The target was a putative bacterial toxin of the PIN family, part of a toxin-antitoxin system. The site was a mostly helical surface where hydrophobic side chains lay among charged and polar ones, and the binder was an antibody Fv.

Target: MKIILDTNVILSAFLTHGLSSRVLDISIDKHELYISQWILDKLFNALTNKLTITLEDLLRVKNFTKNVFIQVKPEGEKPNICRDADDNHILWLATYIEADLIISGDKDLLDLIKYKNILIISPRDFMERYKE

Starting Fv: VH: DVQLQESGPSLVKPSQTLSLTCSVTGDSVEEVGWSWIRKFPGNRLEYMGYVFKGGEPKYNPSLKSRISITRDTSKNQYYLDLNSVTTEDTATYYCANFFLEYWGQGTLVTVSA VL: DIVLTQSPATLSVTPGNSVSLSCRASQSVFFGIHWYQQKSHESPRLLIKYFRIRASGIPSRFRGRGRGTRFRLSINSVETEDFGMYFCQQDYFGFRTFGGGTKLEIK

Structure prediction before any mutation:
Amino acid sequence: MKIILDTNVILSAFLTHGLSSRVLDISIDKHELYISQWILDKLFNALTNKLTITLEDLLRVKNFTKNVFIQVKPEGEKPNICRDADDNHILWLATYIEADLIISGDKDLLDLIKYKNILIISPRDFMERYKE
Amino acid sequence: DVQLQESGPSLVKPSQTLSLTCSVTGDSVEEVGWSWIRKFPGNRLEYMGYVFKGGEPKYNPSLKSRISITRDTSKNQYYLDLNSVTTEDTATYYCANFFLEYWGQGTLVTVSA
Amino acid sequence: DIVLTQSPATLSVTPGNSVSLSCRASQSVFFGIHWYQQKSHESPRLLIKYFRIRASGIPSRFRGRGRGTRFRLSINSVETEDFGMYFCQQDYFGFRTFGGGTKLEIK
């Protein structure tokens, strides 16, 4: 499957050894992870501004994401469905790559349930449906 | 592409300082980080440390401040200094980039009286 | 620091057979395990990065597996060029360490 992880799912996977870490692990093992520069910038900004992460650890995160995710620059018209601009950027990437899943804990995205043919589910729901 | 080359003495006497140079082509030693690794007789690898852009160098605690890793951006080189060597420091020394993707050919340094 | 324990220390195999090399971490590693091959008189060669991603030019017979603290490198249908030393290496928010190595030798 083609999967997009919300910034906070990726951030939680780096900071904890819980549910988001397991989601990331299974996605690397069995699926294709896609990311945009916009999501990367949000992730890096959160790591540097909220968490006193060192420059070398930030470089480790950058190198990990470069190797693990397929980086894509979406083209065309960005969706303007969600109140939060962050969520519309995720829908833009998902539409452009024809993703199968968006994995997010964000209520605004989850309340859509589905966008076009793209299913939007929580990390919990992913583990219940796809952990194997 | 990135290439690394170790240079320095092949023989060092006990209690002296082992000093090696790594010459880098295809990238700048100002960028990112640059590593030293050694392989002992018996095929054990030890990560010695790195110098990093915008941060302090980081060293293997087992080397107990005997180690210094520095760089010279004008020569595009970085250096290993290991003080007070013993025969237990006999190893093949490698320079490598921060993520250990590009390695030098290695240089054998023997510590012997 | 994170200790990586590789087993077995030596593995004898007839070419054409498959093998699995073990690497165990003393605690969970987030950025995973990288695998290196080193043949006599050569520098270490990166085989597998970040658990299971083959480095450029690495044949598909090399596969990384594992989660948490238990990791394996599988080599399907070992070729004569595959004999040598194999090392796991961890890259976490701390200091890097290598495993003790596994020697793959002809049976």

All structures and binding outcomes here came from computer prediction, not experiment. Binder residues are marked HC (heavy chain) or LC (light chain) and numbered sequentially along each chain; unmarked residues are the target's. Each step was built on the best design so far, called the reference, and compared with it.

Step 1 changed HC Gly33 to Ala and LC Phe93 to Lys. The glycine had no lasting target contact, while the phenylalanine, in CDR-L3, lay against Asp57. The pair was predicted to stabilize the complex and became the reference. The alanine made no steady contact and the lysine only grazed Arg60, but LC Tyr50 and LC Asp91 gained hydrogen bonds involving backbone atoms, so the benefit may have been indirect.

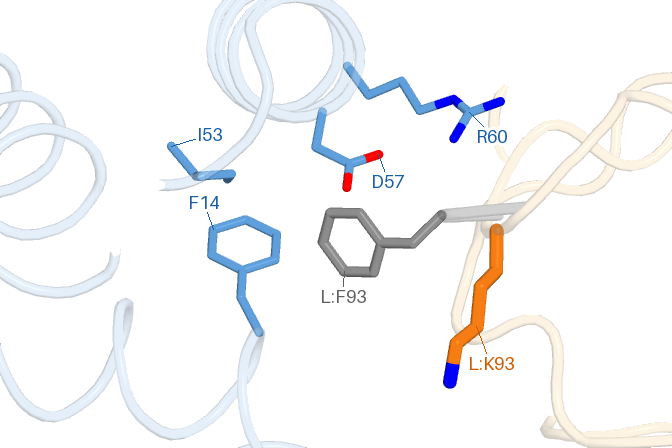
LC Phe93 to Lys near Asp57 and Arg60, with the old side chain gray, the new one orange and target residues blue. Each close-up shows one of several predicted models, with close polar atoms joined by dashes; the text goes by what most predictions agree on, which may be fewer bonds.

Step 2 combined HC Phe52 to Tyr, LC Lys93 to Gly and LC Arg96 to Gln. The CDR-H2 ring rested on Leu55 and Leu59, and both basic residues sat near Arg60. The set was predicted to be damaging. Tyrosine kept both leucine contacts and glutamine removed a like-charge pairing, but the backbone hydrogen bond from LC Gly94 to Arg60 disappeared, perhaps because the new glycine loosened the loop.

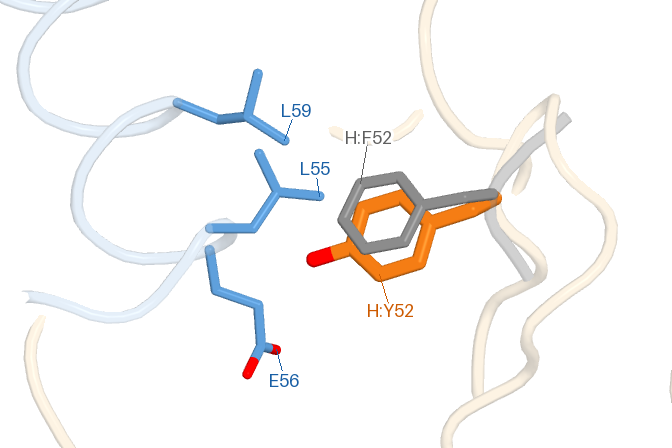
HC Phe52 to Tyr beside Leu55, Glu56 and Leu59.

Step 3 took LC Lys49 to Ser and LC Phe51 to Met. The framework lysine hydrogen-bonded to Asn67, and the phenylalanine touched Ile28. Both were predicted to be tolerated together, and the reference stayed. The old contacts largely vanished, suggesting that neither was essential, though a new salt bridge from LC Arg52 to Asp25 may have compensated.

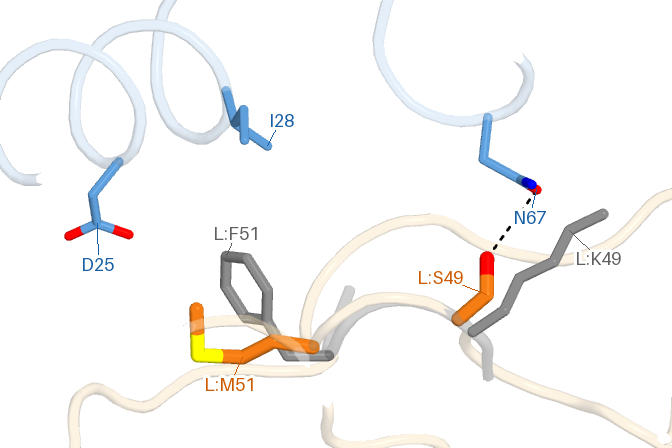
LC Lys49 to Ser and LC Phe51 to Met, with Asp25, Ile28 and Asn67.

In step 4 the mutations were HC Phe99 to Tyr and LC Phe30 to Leu. The first ring, in CDR-H3, covered Leu59, Arg60 and Asn63; the second, in CDR-L1, met Ala13, Ser21 and Leu24. Predicted stability was essentially unchanged, so neither was kept. Tyrosine held only Asn63, while leucine settled on Ala13 and Phe14, plausibly preserving enough hydrophobic contact.

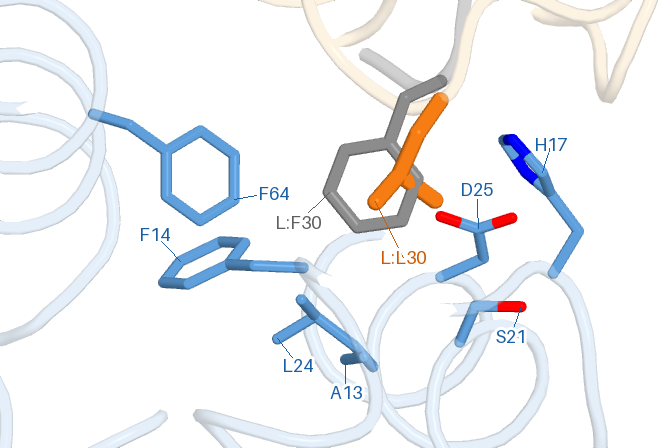
LC Phe30 to Leu among Ala13, Phe14, Ser21 and Leu24.

Step 5 changed LC Ser28 to His, LC Tyr50 to Gln and LC Lys93 to Glu. The serine and lysine merely brushed His17 and Arg60, respectively. The CDR-L2 tyrosine lay against Asn63, Phe64 and Asn67, hydrogen-bonding to Asn63 and the Phe64 backbone. These mutations were predicted to destabilize the complex severely. Glutamine still reached Phe64 and Asn67 but lost the hydrogen bonds, a likely cost; the other new residues made no steady contact.

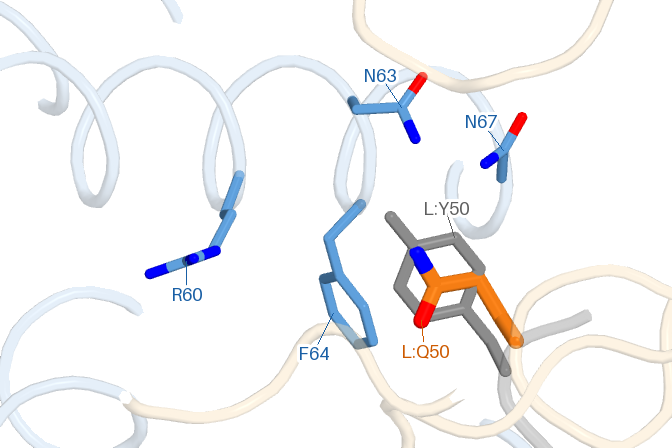
LC Tyr50 to Gln facing Asn63, Phe64 and Asn67.

Step 6 paired HC Phe52 to Pro with LC Tyr50 to Glu, replacing the rings on Leu55 and Leu59 and on Asn63, Phe64 and Asn67. The predicted damage was large, and no reliable binding arrangement emerged. Proline could have distorted CDR-H2, and a carboxylate would suit Phe64 poorly.

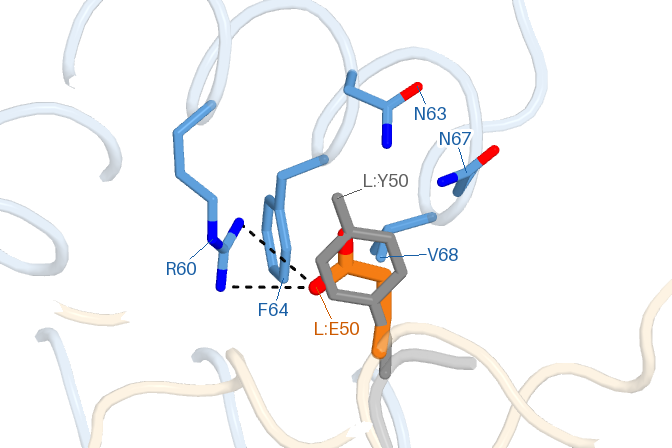
LC Tyr50 to Glu, shown with Asn63, Phe64 and Asn67.

Step 7 made LC Phe51 to Val and LC Arg52 to Lys. Both old residues touched Ile28, and the arginine also formed a salt bridge with Asp29 and hydrogen bonds to the target backbone. This pair was predicted to be advantageous and became the reference. Valine made no steady contact, while lysine stayed against Ile28 and paired with both Asp25 and Asp29. A flexible cation between these acids may explain the gain, although the mutations were not separated.

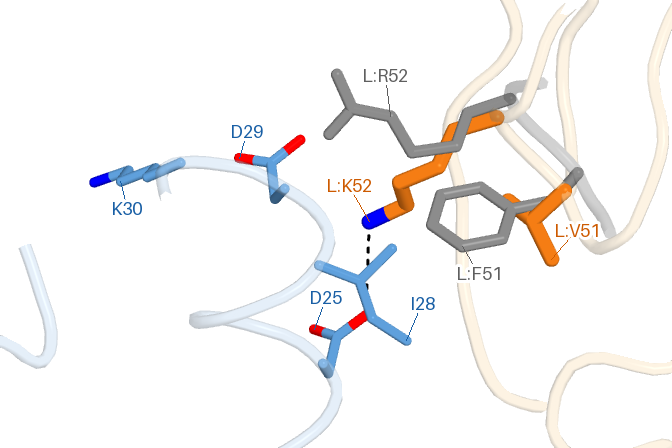
LC Arg52 to Lys and LC Phe51 to Val near Asp25, Ile28 and Asp29.

Step 8 tried LC Phe30 to Met and LC Lys52 to Glu. The ring now contacted Ala13, Phe14 and His17, and the lysine bridged Asp25 and Asp29. The result was a predicted destabilization. Methionine touched only Ser21, and glutamate put negative charge beside Asp29, so lost packing and repulsion could both have contributed.

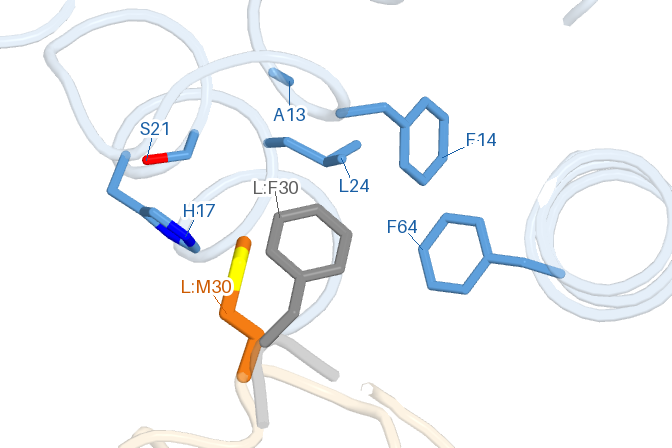
LC Phe30 to Met near Ala13, Phe14, His17 and Ser21.

Step 9 introduced HC Phe99 to Arg, at the contact with Leu59, Arg60 and Asn63, and LC Ile53 to Val, at the contact with Val68. Together they were predicted to be highly damaging, leaving the Fv without a dependable placement. A cation between Leu59 and Arg60 seemed the likelier problem, though the shorter valine may have added to it.

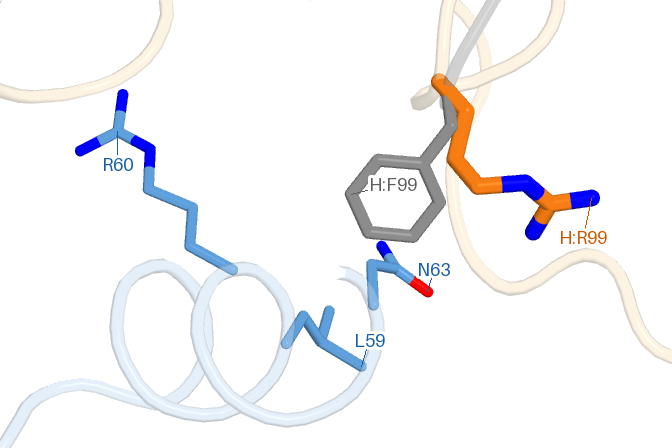
HC Phe99 to Arg with Leu59, Arg60 and Asn63.

Step 10 changed HC Phe52 to Ile and LC Tyr50 to Asp, again replacing the ring on the two leucines and the tyrosine bonded to Asn63 and Phe64. The complex was predicted to be destabilized. Isoleucine retained both leucines. Aspartate touched Phe64 and hydrogen-bonded to Asn67, but was probably too short to reproduce the tyrosine's interactions. LC Gly94 also lost its bond to Arg60.

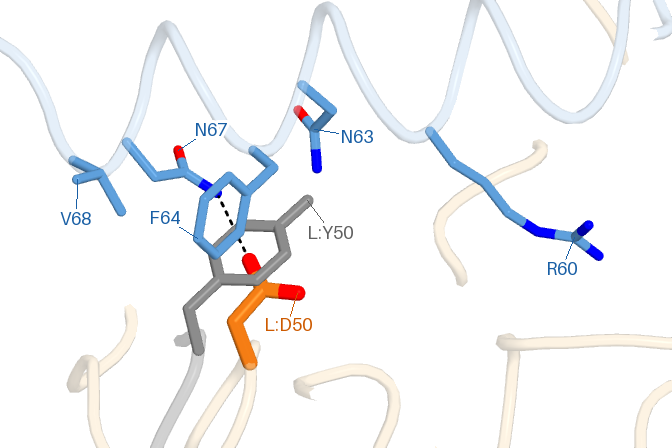
LC Tyr50 to Asp beside Asn63, Phe64 and Asn67.

Step 11 brought HC Gly55 to Asp, at a position without steady contact, and LC Phe30 to Tyr, on Ala13, Phe14 and His17. These were predicted to be damaging. Aspartate grazed Leu55, and tyrosine left its patch and scarcely reached Ser21, perhaps because the hydroxyl fitted poorly. The LC Lys52 bridge to Asp25 and the LC Gly94 bond to Arg60 were also lost.

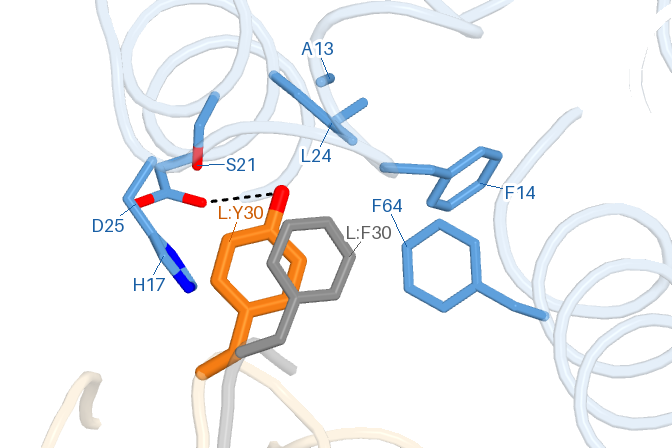
LC Phe30 to Tyr near Ala13, Phe14, His17 and Ser21.

Step 12 combined HC Phe99 to Tyr, LC Lys49 to Gly and LC Gly94 to Glu. The old residues contacted the patch around Leu59, Asn67 and Arg60, respectively. The set was predicted to destabilize the complex greatly, and its docking was uncertain. Since step 4 had accommodated this tyrosine, suspicion fell on the light chain, where removing or adding glycine could have altered the backbone.

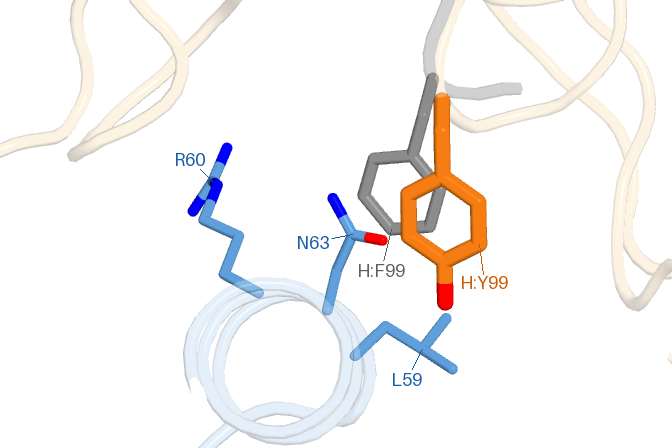
HC Phe99 to Tyr with Leu59, Arg60 and Asn63.

Step 13 made HC Phe99 to Ile and LC Tyr50 to Lys, exchanging the rings that met at Asn63 and also covered Leu59 and Phe64. Heavy damage was predicted, with no trustworthy model of the interface. Presumably these side chains could not supply the same broad, flat packing.

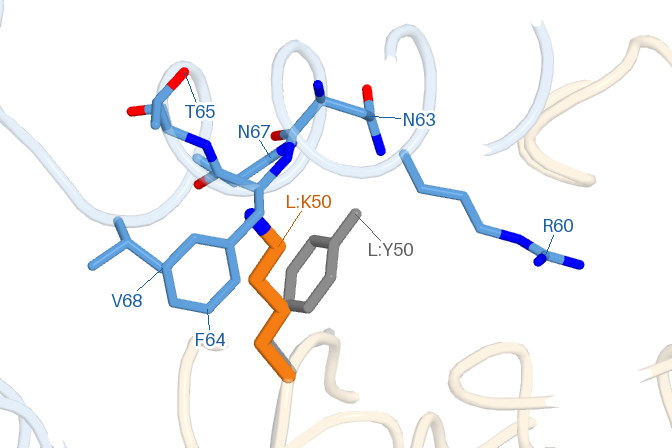
LC Tyr50 to Lys, overlaid on the earlier design's pose, with Asn63, Phe64 and Asn67.

Step 14 changed LC Lys49 to Arg and LC Tyr92 to Thr, residues that hydrogen-bonded to Asn67 and His17, respectively. The pair was predicted to destabilize the complex. Arginine preserved the Asn67 interaction, whereas threonine lost His17 and LC Phe30 slipped off Phe14, pointing toward the tyrosine's removal as the cause.

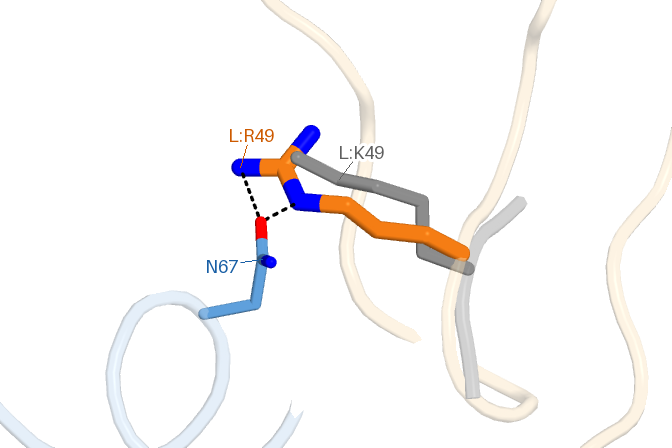
LC Lys49 to Arg next to Asn67.

Step 15 took HC Tyr50 to Asp and HC Phe99 to Ser. This heavy-chain tyrosine lay on Glu56, and the phenylalanine on Leu59, Arg60 and Asn63. The prediction was that they were damaging. Aspartate placed like charge beside Glu56, serine hardly reached Asn63, and LC Phe30 lost its patch. Repulsion and reduced packing were both plausible causes.

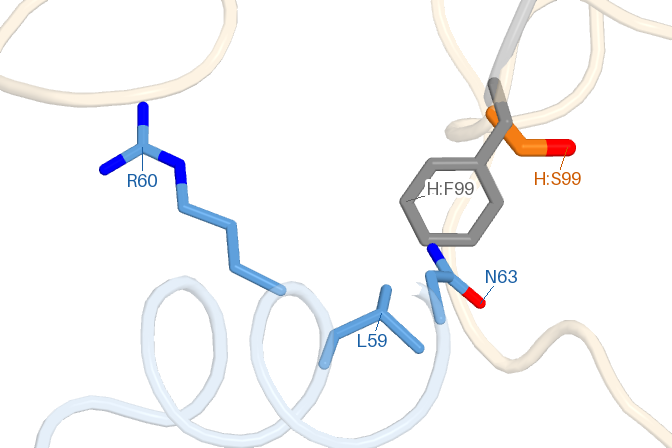
HC Phe99 to Ser near Leu59, Arg60 and Asn63.

Step 16 combined HC Lys58 to Arg, HC Phe98 to Leu and LC Phe95 to Ile. The lysine formed a salt bridge with Glu56, HC Phe98 touched Leu59, and LC Phe95 had no steady contact. The trio was predicted to stabilize the complex and became the reference. Only leucine touched the target, lightly, at Leu59. LC Arg96 took over the bridge to Glu56, but LC Arg67 lost one to Asp25, so the contacts did not clearly explain the gain.

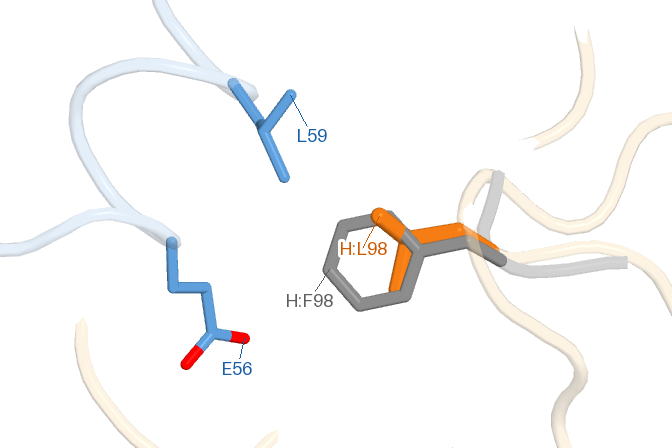
HC Phe98 to Leu with Glu56 and Leu59.

Step 17 changed LC Phe30 to Tyr, LC Tyr92 to Phe and LC Lys93 to Gly. LC Phe30 contacted Ala13, Phe14, His17 and Phe64; the other two touched the target only lightly, both near Arg60. The combination was predicted to be damaging. The new tyrosine hydrogen-bonded to the Thr16 backbone but gave up Ala13 and Phe64, possibly a poor exchange, while the CDR-L3 contacts remained faint.

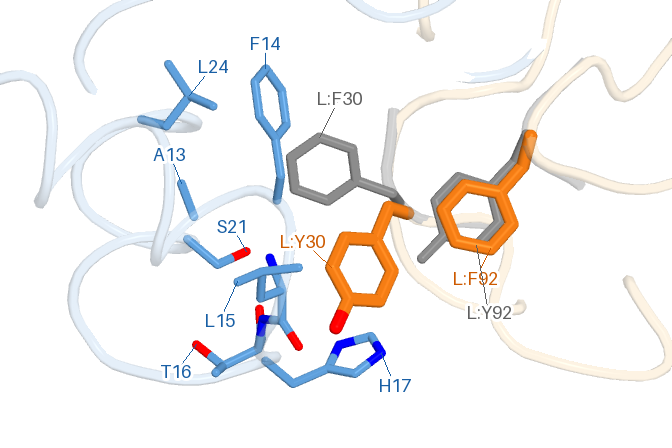
LC Phe30 to Tyr and LC Tyr92 to Phe near Phe14, Thr16 and His17.

The best design was therefore that of step 16, which also carried the mutations of steps 1 and 7. It was predicted to be far more stable than the starting complex, with a confidently modelled interface.

Final Fv: VH: DVQLQESGPSLVKPSQTLSLTCSVTGDSVEEVAWSWIRKFPGNRLEYMGYVFKGGEPRYNPSLKSRISITRDTSKNQYYLDLNSVTTEDTATYYCANLFLEYWGQGTLVTVSA VL: DIVLTQSPATLSVTPGNSVSLSCRASQSVFFGIHWYQQKSHESPRLLIKYVKIRASGIPSRFRGRGRGTRFRLSINSVETEDFGMYFCQQDYKGIRTFGGGTKLEIK

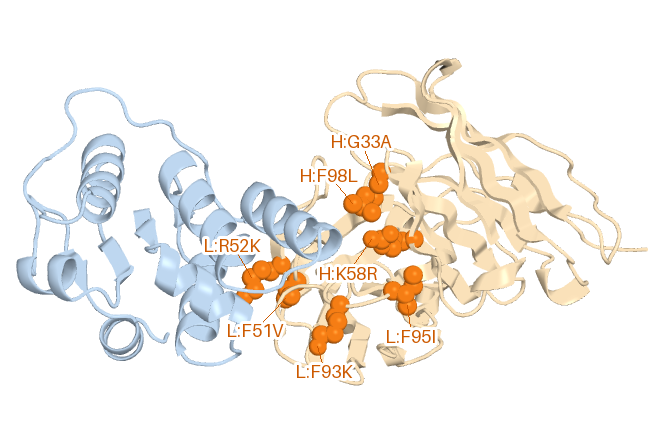
The final complex, with the target pale blue, the binder pale orange and side chains differing from the start as orange spheres.

Because mutations always came in groups, preferences at single positions remained inferences. The predictions favored an aromatic core: tyrosine at LC 50 for Asn63 and Phe64, phenylalanine at HC 99 over Leu59 and Arg60 (tyrosine was tolerated once), and phenylalanine at HC 52 on Leu55 and Leu59. LC 30 suited phenylalanine, or possibly leucine, against Ala13 and Phe14, with LC Phe31 and LC Ile53 covering the hydrophobic surface around Ile28, Phe64 and Val68.

Around that core, they favored complementary charge and hydrogen bonding: lysine at LC 52 by Asp25 and Asp29, LC Asp91 and the LC Gly94 backbone at Arg60, and LC Arg96 and HC Tyr50 at Glu56. They argued against acids facing Asp29 or Glu56, non-aromatic replacements at LC 50 or HC 99, tyrosine at LC 30, and adding or removing glycine at LC 93 and 94.